# Reshaping a nanobody interface against a DUF3088 protein

The target was a DUF3088 domain-containing protein from Alphaproteobacteria: MPKDVLFLLPPGFEDKGRREFCPECAEIWGVLSYFPAIRDALDIVHVGLEHPRAEIVALIGEGRHNAPTLVLHPDTQVHPDLDVQEANGLRYLPSARSIARHFAHRYGTPVPRGS

The starting binder was a nanobody (VHH): EVQLVESGGGLVQPGGSLTLSCAASGFVSRYSLEAWYRQAPGKKRELVAGISSNGHKIYMDSVKGRFTISRDNAKNSVYLQMNSLRAEDTAVYYCARDQLDEEHFRLEIHWGQGTLVTVSS

The predicted pose of the binder on its target:
């Protein structure tokens, strides 16, 4: 069964001597923690803090690509209300909010509050 | 099977130049980035430069204007031209390929063995 590819920063990292986490990635990890079956339906790839992010560029081309980003398998159905992006022949969702809304449509999870 | 073999490392003086080569074999996905990474002792491996399947080039900020990545498809080889070398460029340099296995929709990364570059007076 095909899986979408989800790019995330690690759950904690250092930046200029300070321990930090990515708030957008934490939103998605929160959804995955509430609904662990979604995690098994994804291919999760951790990327570094610094740009360019080679792993993302390999799929959707040059740019300063966000973490989180969800790159969609060609067969993945996407609800028409989502502002899906396309680059290098692949569709992707570039934000925690868009990804969580997609999970709601695809997996039946609750929508993010305020969306 | 993807195999990557680096060559061209060595000892060079500050301000000098060096060319790294990566001989590649195996299938190349249309969704790929051929890249050079480096790792200095006690530091994390970091992306240095990459060239996409479309020929687009990316560089880390600290090497822009000094390093150039290129690909020769006839020789199935990727090169890193390093100019104006500095002591902080001292590292083991790795050739790598990030590519999508389209059949399984899974990102794969393949690594070479590494080649040492030492910049010292």
């Amino acid at each position: 069964m095909p899986k979408d590819v989800l790019f995330l920063l690690p759950p904690g990292f250092e930046d200029k001597g300070r321990r930090e986490f990515c708030p957008e990635c934490a939103e998605i990890w929160g959804v995955l923690s509430y609904f662990p079956a979604i995690r098994d339906a994804l291919d999760i790839v951790h990327v570094g803090l610094e740009h360019p992010r080679a792993e993302i560029v390999a799929l959707i081309g040059e740019g300063r690509h966000n973490a989180p980003t969800l790159v969609l398998h060609p067969d993945t159905q996407v609800h028409p209300d989502l502002d899906v992006q396309e680059a290098n022949g692949l569709r992707y969702l570039p934000s925690a909010r868009s990804i969580a809304r997609h999970f709601a449509h695809r997996y039946g999870t609750p929508v993010p509050r305020g969306s | 099977e993807v195999q990557l073999v680096e060559s061209g490392g060595g000892l060079v003086q500050p301000g000098g130049s060096l060319t790294l080569s990566c001989a590649a074999s195996g299938f190349v996905s249309r969704y790929s980035l051929e890249a050079w990474y480096r790792q200095a002792p006690g530091k994390k491996r970091e992306l240095v430069a990459g060239i996409s399947s479309n020929g687009h080039k990316i560089y880390m900020d600290s090497v822009k204007g000094r390093f150039t990545i290129s690909r020769d498809n006839a020789k199935n080889s990727v090169y890193l031209q390093m100019n104006s070398l500095r002591a902080e460029d001292t590292a083991v340099y790795y050739c790598a390929r990030d590519q999508l296995d389209e059949e399984h929709f899974r990102l794969e990364i393949h690594w070479g063995q590494g080649t040492l570059v030492t910049v010292s007076s």

The site combined a helical stretch of the target (A54, E55, V57, A58, L59), strand residues such as V5, F7, D43 and L90, and loop residues such as P52, P74 and N88. The nanobody met it with its three complementarity-determining regions (CDRs) and framework residue L47. Numbering is sequential along each chain, rather than following an antibody scheme.

All structures and binding changes described here were predicted by computation, not observed in experiments. Each round applied one or more swaps to the current lead, the best design up to that point.

## Round 1: L107F

L107, in the binder's CDR3, lay against target F7, E55 and L59. In simulations of the complex, the L107F variant was predicted to bind far less favorably than the starting design. No reliable binding pose emerged, perhaps because a rigid aromatic ring needed more room than the site offered.

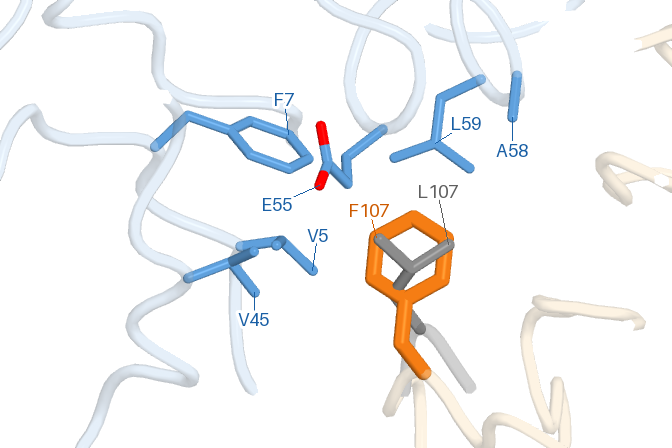
L107F beside target F7, E55 and L59, with the old side chain in gray, the new one in orange and target residues in blue. Each close-up shows one of several predicted models, with close polar atoms joined by dashes; the text goes by what most predictions agree on, which may be fewer bonds.

## Round 2: F105K

F105 in CDR3 nestled among target D4, V5, V71, L72, H73, P74 and L90. With F105K, the nanobody was predicted to be a much poorer binder than the current lead. It could not be placed with confidence, and burying a charge in this largely nonpolar patch was probably costly.

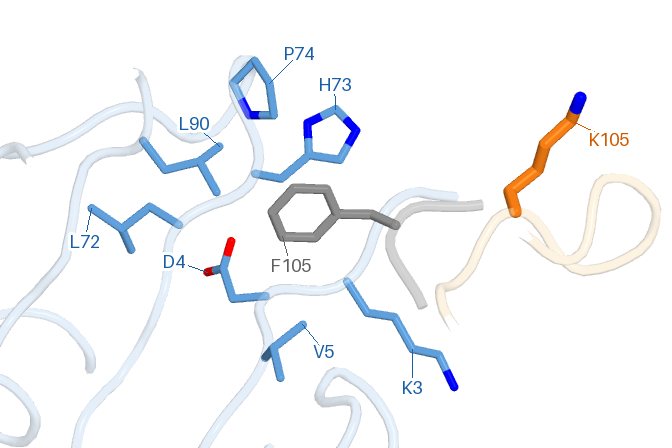
F105K overlaid on the earlier pose, near target V5, P74 and L90.

## Round 3: F105Y/L107R

These swaps altered both the binder's F105, beside target V5, P74 and L90, and its L107, beside target F7, E55 and L59. F105Y/L107R was a large predicted loss for binding. The pose was uncertain. Either the added hydroxyl or the charged arginine could have disturbed nonpolar packing.

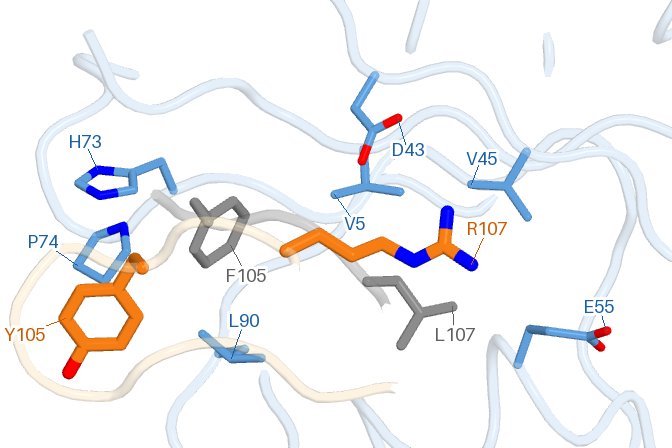
F105Y/L107R with target V5, D43, E55 and P74.

## Round 4: H56Y

H56 in CDR2 only grazed target E62. In the modelled complex, the H56Y variant was predicted to bind more favorably and became the current lead. Y56 rested against target E62, although binder L47 lost its contact with target P52. The larger ring plausibly covered a stretch of the glutamate that histidine had scarcely reached.

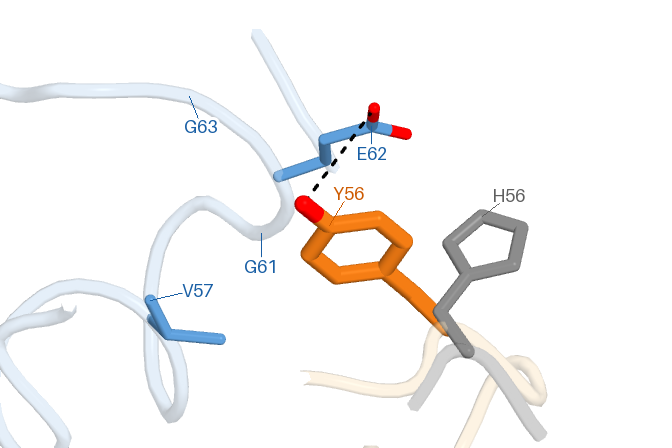
H56Y with target V57, G61, E62 and G63.

## Round 5: L33Q/Y56E

L33 in CDR1 covered target A54 and A58, while binder Y56 leaned on target E62. L33Q/Y56E gave what was expected to be a far weaker binder, with no dependable pose. Glutamine may have been too polar for the alanines, or glutamate may have repelled target E62, but the pairing left the cause open.

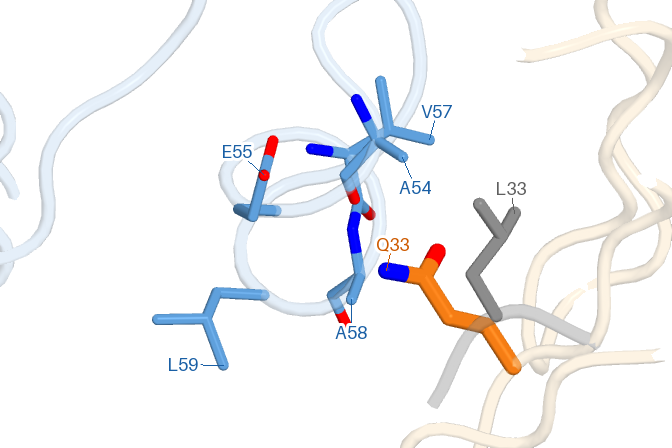
L33Q overlaid on the earlier pose, near target A54 and A58.

## Round 6: R106Y/L107I

R106 in CDR3 formed a salt bridge with target D43 while lying near the like charge of target K3. Its neighbor L107 touched target F7, E55 and L59. R106Y/L107I was a heavy loss for computed binding, and the geometry of the complex was unresolved. Removing the salt bridge, moving the side-chain branch closer to the backbone, or both could have been responsible.

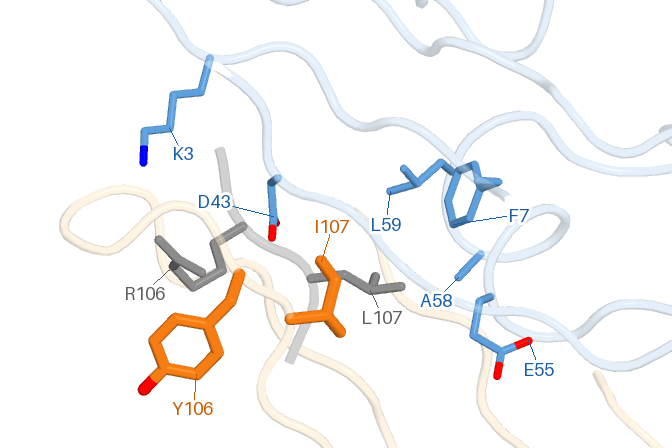
R106Y/L107I overlaid on the earlier pose, near target K3, F7, D43 and L59.

## Round 7: S52N/H104R

Neither S52 in CDR2 nor H104 in CDR3 touched the target consistently. In simulations, the S52N/H104R variant was predicted to bind more favorably than the current lead, and both swaps were carried forward. Binder N52 just brushed target V57 and G61, while R104 made no lasting contact. These contacts did not explain the gain, and neither swap could be credited alone.

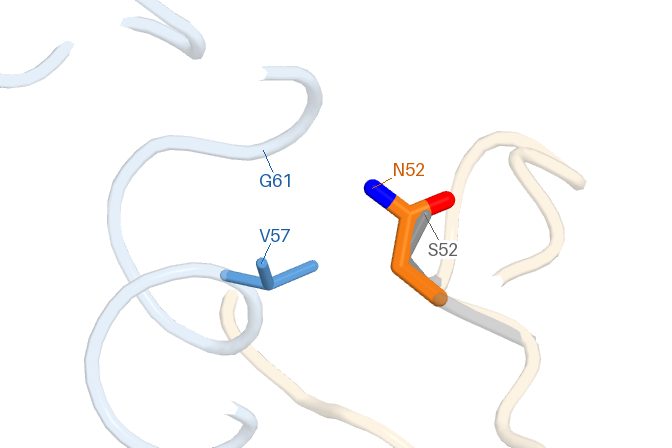
S52N with target V57 and G61.

## Round 8: F105D

In the current lead, F105 sat against target V5, L72, H73, P74 and L90. F105D made the nanobody a much poorer binder in the prediction, which gave no trustworthy pose. Since lysine had fared similarly, the likely problem was trading a hydrophobic ring for a charge of either sign.

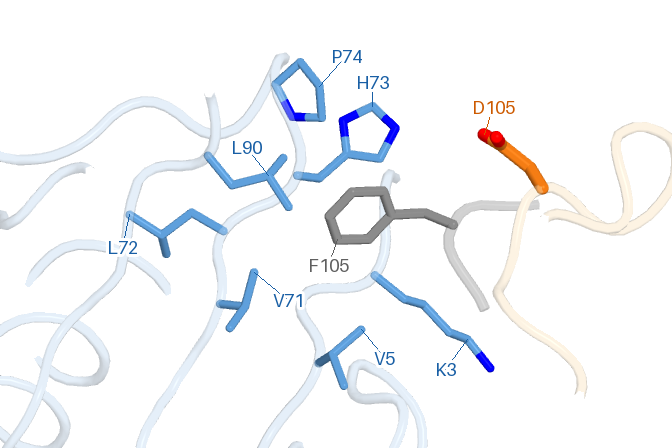
F105D overlaid on the earlier pose, near target V5, H73, P74 and L90.

## Round 9: L33A

The binder's L33 spanned target A54 and A58, about one helical turn apart. L33A was a large loss for predicted binding, and no clear pose was found. Alanine was probably too short to fill the space above those two small side chains.

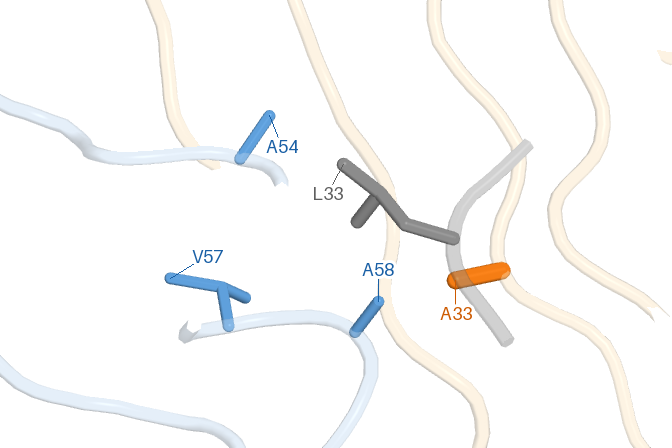
L33A overlaid on the earlier pose, near target A54, V57 and A58.

## Round 10: L107F

This swap returned in a binder now carrying S52N/H56Y/H104R, whose L107 still met target F7, E55 and L59. The L107F variant was computed to bind far less favorably than the current lead. Its placement was again uncertain, suggesting a local misfit that the changes elsewhere could not offset.

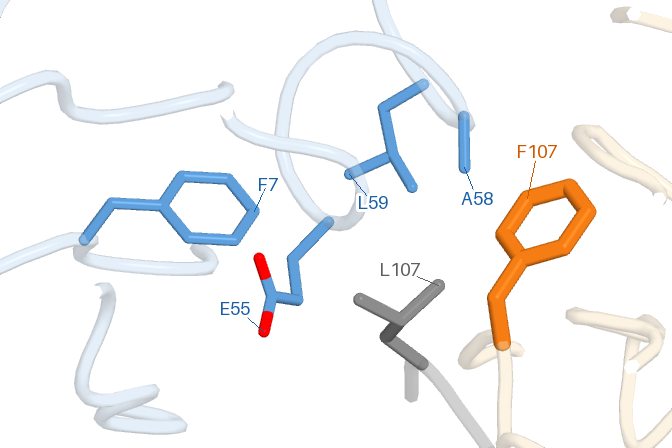
L107F overlaid on the earlier pose, near target F7, E55 and L59.

## Round 11: Y31D

Y31 in CDR1 rested on target N88 and L90. With Y31D, the nanobody was expected to bind much more weakly than the current lead. No convincing pose formed. A short, charged aspartate presumably could not replace a broad ring against the target's leucine.

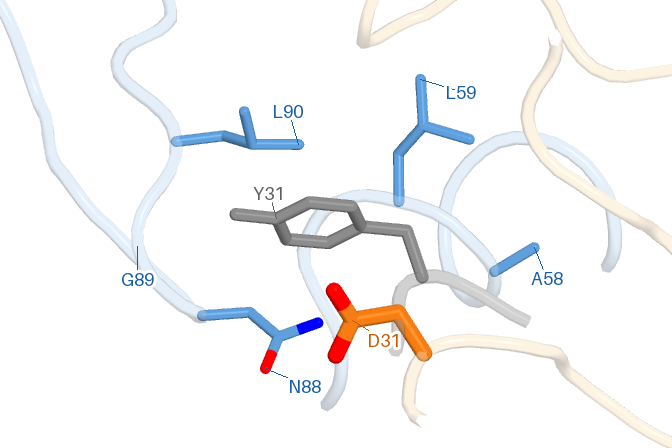
Y31D overlaid on the earlier pose, near target N88, G89 and L90.

## Round 12: Y31H

Here histidine replaced the same binder tyrosine, which lay on target N88 and L90. Y31H was a major loss for modelled binding and left the pose in doubt. An aromatic ring alone seemed insufficient, histidine being smaller and more polar than tyrosine.

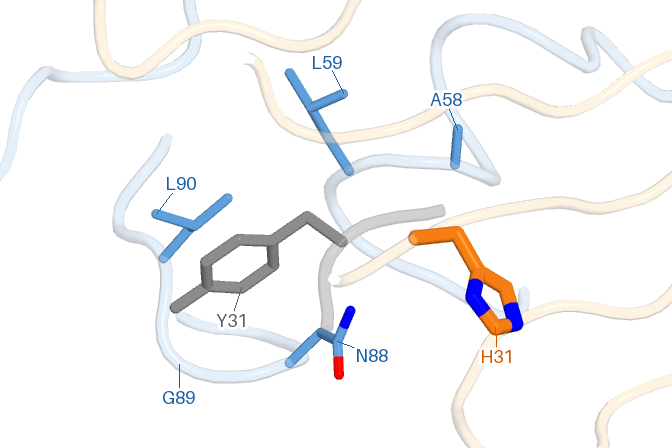
Y31H overlaid on the earlier pose, near target L59, N88 and L90.

## Round 13: I58F

I58 in CDR2 touched target P52. In simulations of the complex, the I58F variant was predicted to bind much less favorably than the current lead. No new contacts could be assigned reliably, but the bulkier ring may have crowded the target's proline.

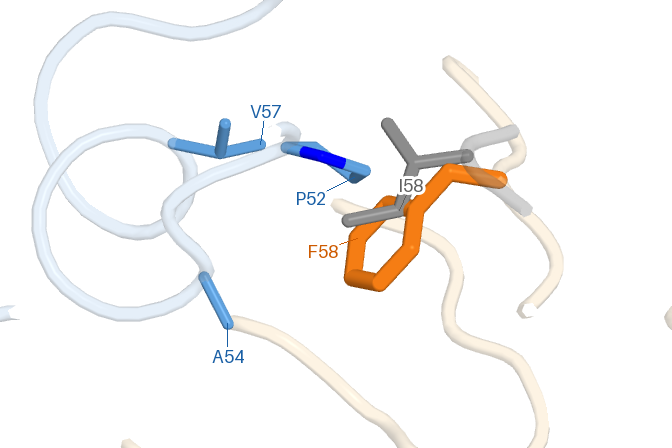
I58F with target P52, A54 and V57.

## Round 14: S32L/F105I

S32 in CDR1 shared a backbone-to-backbone hydrogen bond with target A58, and binder F105 occupied the patch around target V5, P74 and L90. S32L/F105I yielded a far poorer predicted binder without a credible pose. Leucine might have crowded the close backbone approach, or isoleucine might have underfilled the patch, and the two effects could not be separated.

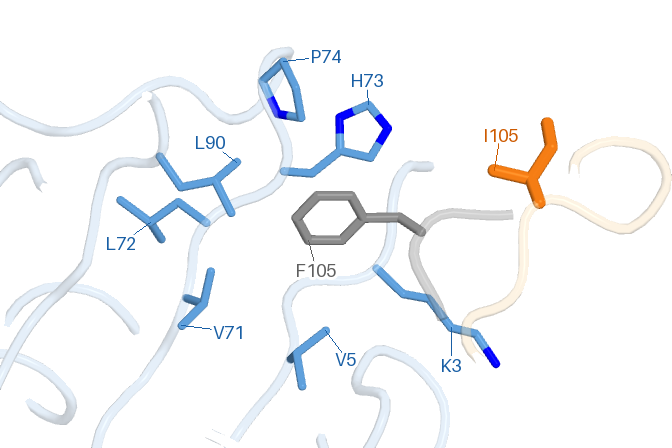
F105I overlaid on the earlier pose, near target V5, P74 and L90.

## Round 15: V28I

V28 in CDR1 had no persistent contact with the target. V28I was roughly binding-neutral in the prediction and was not carried forward. Isoleucine made no steady contact either, so its extra carbon probably had nothing to act on.

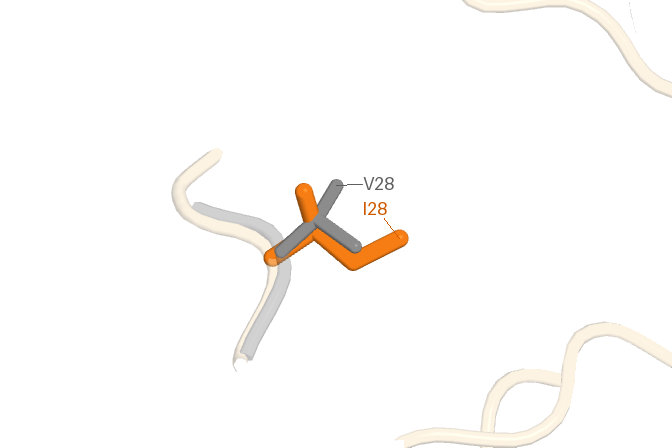
V28I, with no target residue near enough to be drawn.

## Round 16: D98I

D98 in CDR3 made only glancing contact with target A54, E55 and A58. In the computed complex, the D98I variant was predicted to bind more favorably and became the current lead. I98 packed against all three residues, while binder L107 gained contact with target V45 and a backbone hydrogen bond to target D43. The swap likely helped by offering nonpolar surface to the alanines and removing a negative charge near target E55.

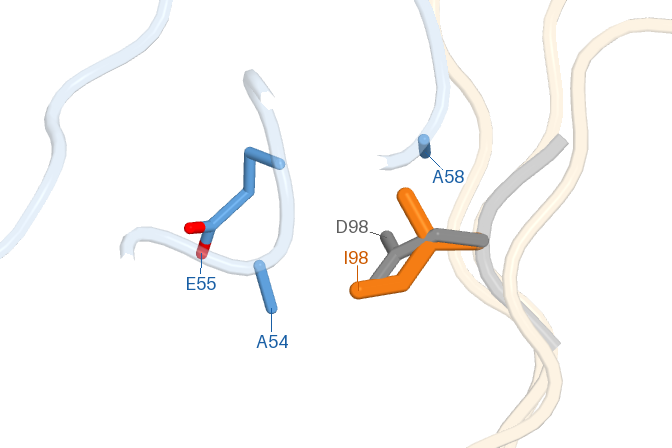
D98I with target A54, E55 and A58.

## Round 17: L107P

The binder's L107 now touched target F7, V45, E55 and L59, besides hydrogen bonding to target D43. With L107P, predicted binding was about on par with the current lead, which kept its leucine. Proline lost the hydrogen bond and lay against target V5 and V45. Its compact ring may have compensated through this different packing or by stiffening the loop.

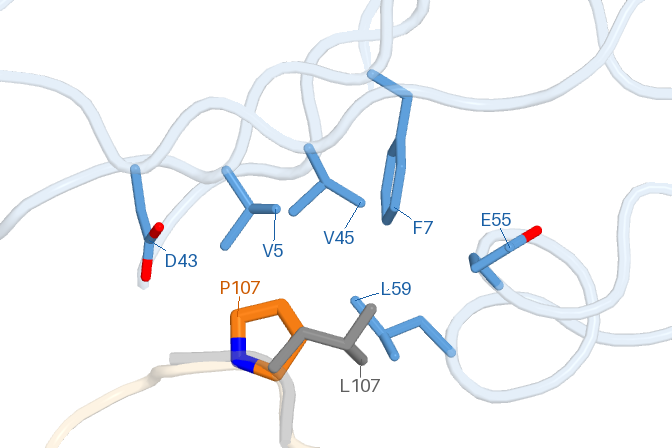
L107P with target V5, F7, D43 and V45.

## Round 18: L33Y

The binder's L33 still covered target A54 and A58. L33Y was a large loss for predicted binding. Y33 kept both contacts and reached target V57, while binder Y31 gained contact with target L59 and a hydrogen bond to the backbone of target N88. However, binder L47 and I58 lost contact with target A54, as did binder Y56 with target V57. The larger ring may have wedged that side of the interface apart.

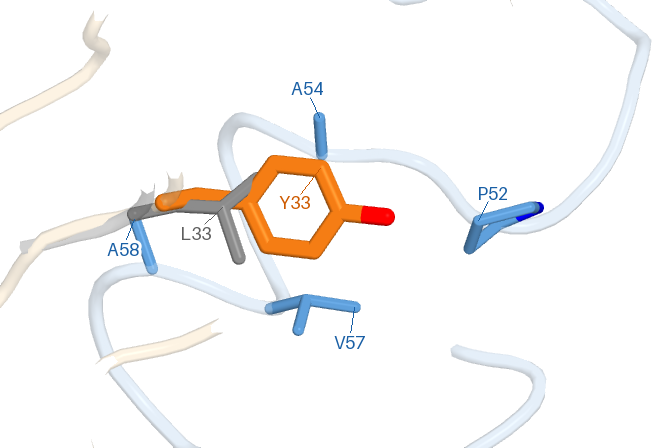
L33Y with target P52, A54, V57 and A58.

## The resulting design and what the target favored

The best design, from round 16, carried S52N/H56Y/D98I/H104R and had a confidently modelled interface. It was predicted to bind far better than the start.

Its sequence was: EVQLVESGGGLVQPGGSLTLSCAASGFVSRYSLEAWYRQAPGKKRELVAGINSNGYKIYMDSVKGRFTISRDNAKNSVYLQMNSLRAEDTAVYYCARIQLDEERFRLEIHWGQGTLVTVSS

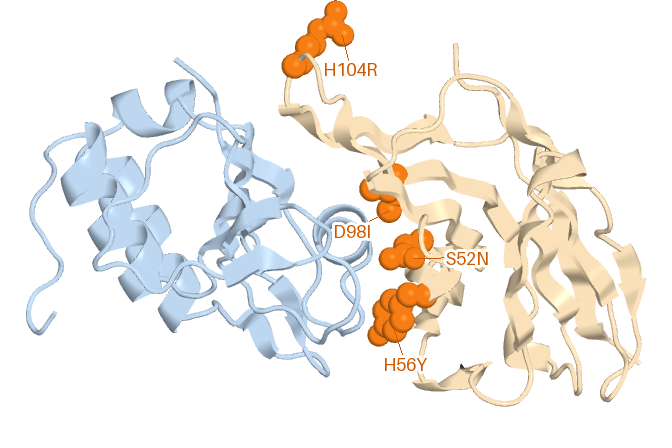
The final complex, with the target in pale blue, the binder in pale orange and side chains that differ from the start as orange spheres.

The predictions favored medium-sized aliphatic side chains against the target helix. Binder L33 and I98 covered target A54 and A58, with binder I58 alongside at target P52 and A54. Fit appeared to matter as much as hydrophobicity, since both shrinking and enlarging binder position 33 were heavily penalized, as was phenylalanine at 58.

Around the helix, the predictions favored large aromatic rings on the binder: Y31 on target N88 and L90, Y56 on target V57 and E62, and F105 among target V5, P74 and L90. Binder position 107 suited a compact nonpolar residue, either leucine or, in the final background, proline. Hydrogen bonds from binder S32, N54 and L107 to target A58, N88 and D43, respectively, accompanied this packing. Binder N52 and R104 were supported only as a pair.

The binder changes to avoid, by these predictions, were a charge at 105, a smaller polar residue at 31, an acid at 98, and aromatic bulk at 33, 58 or 107.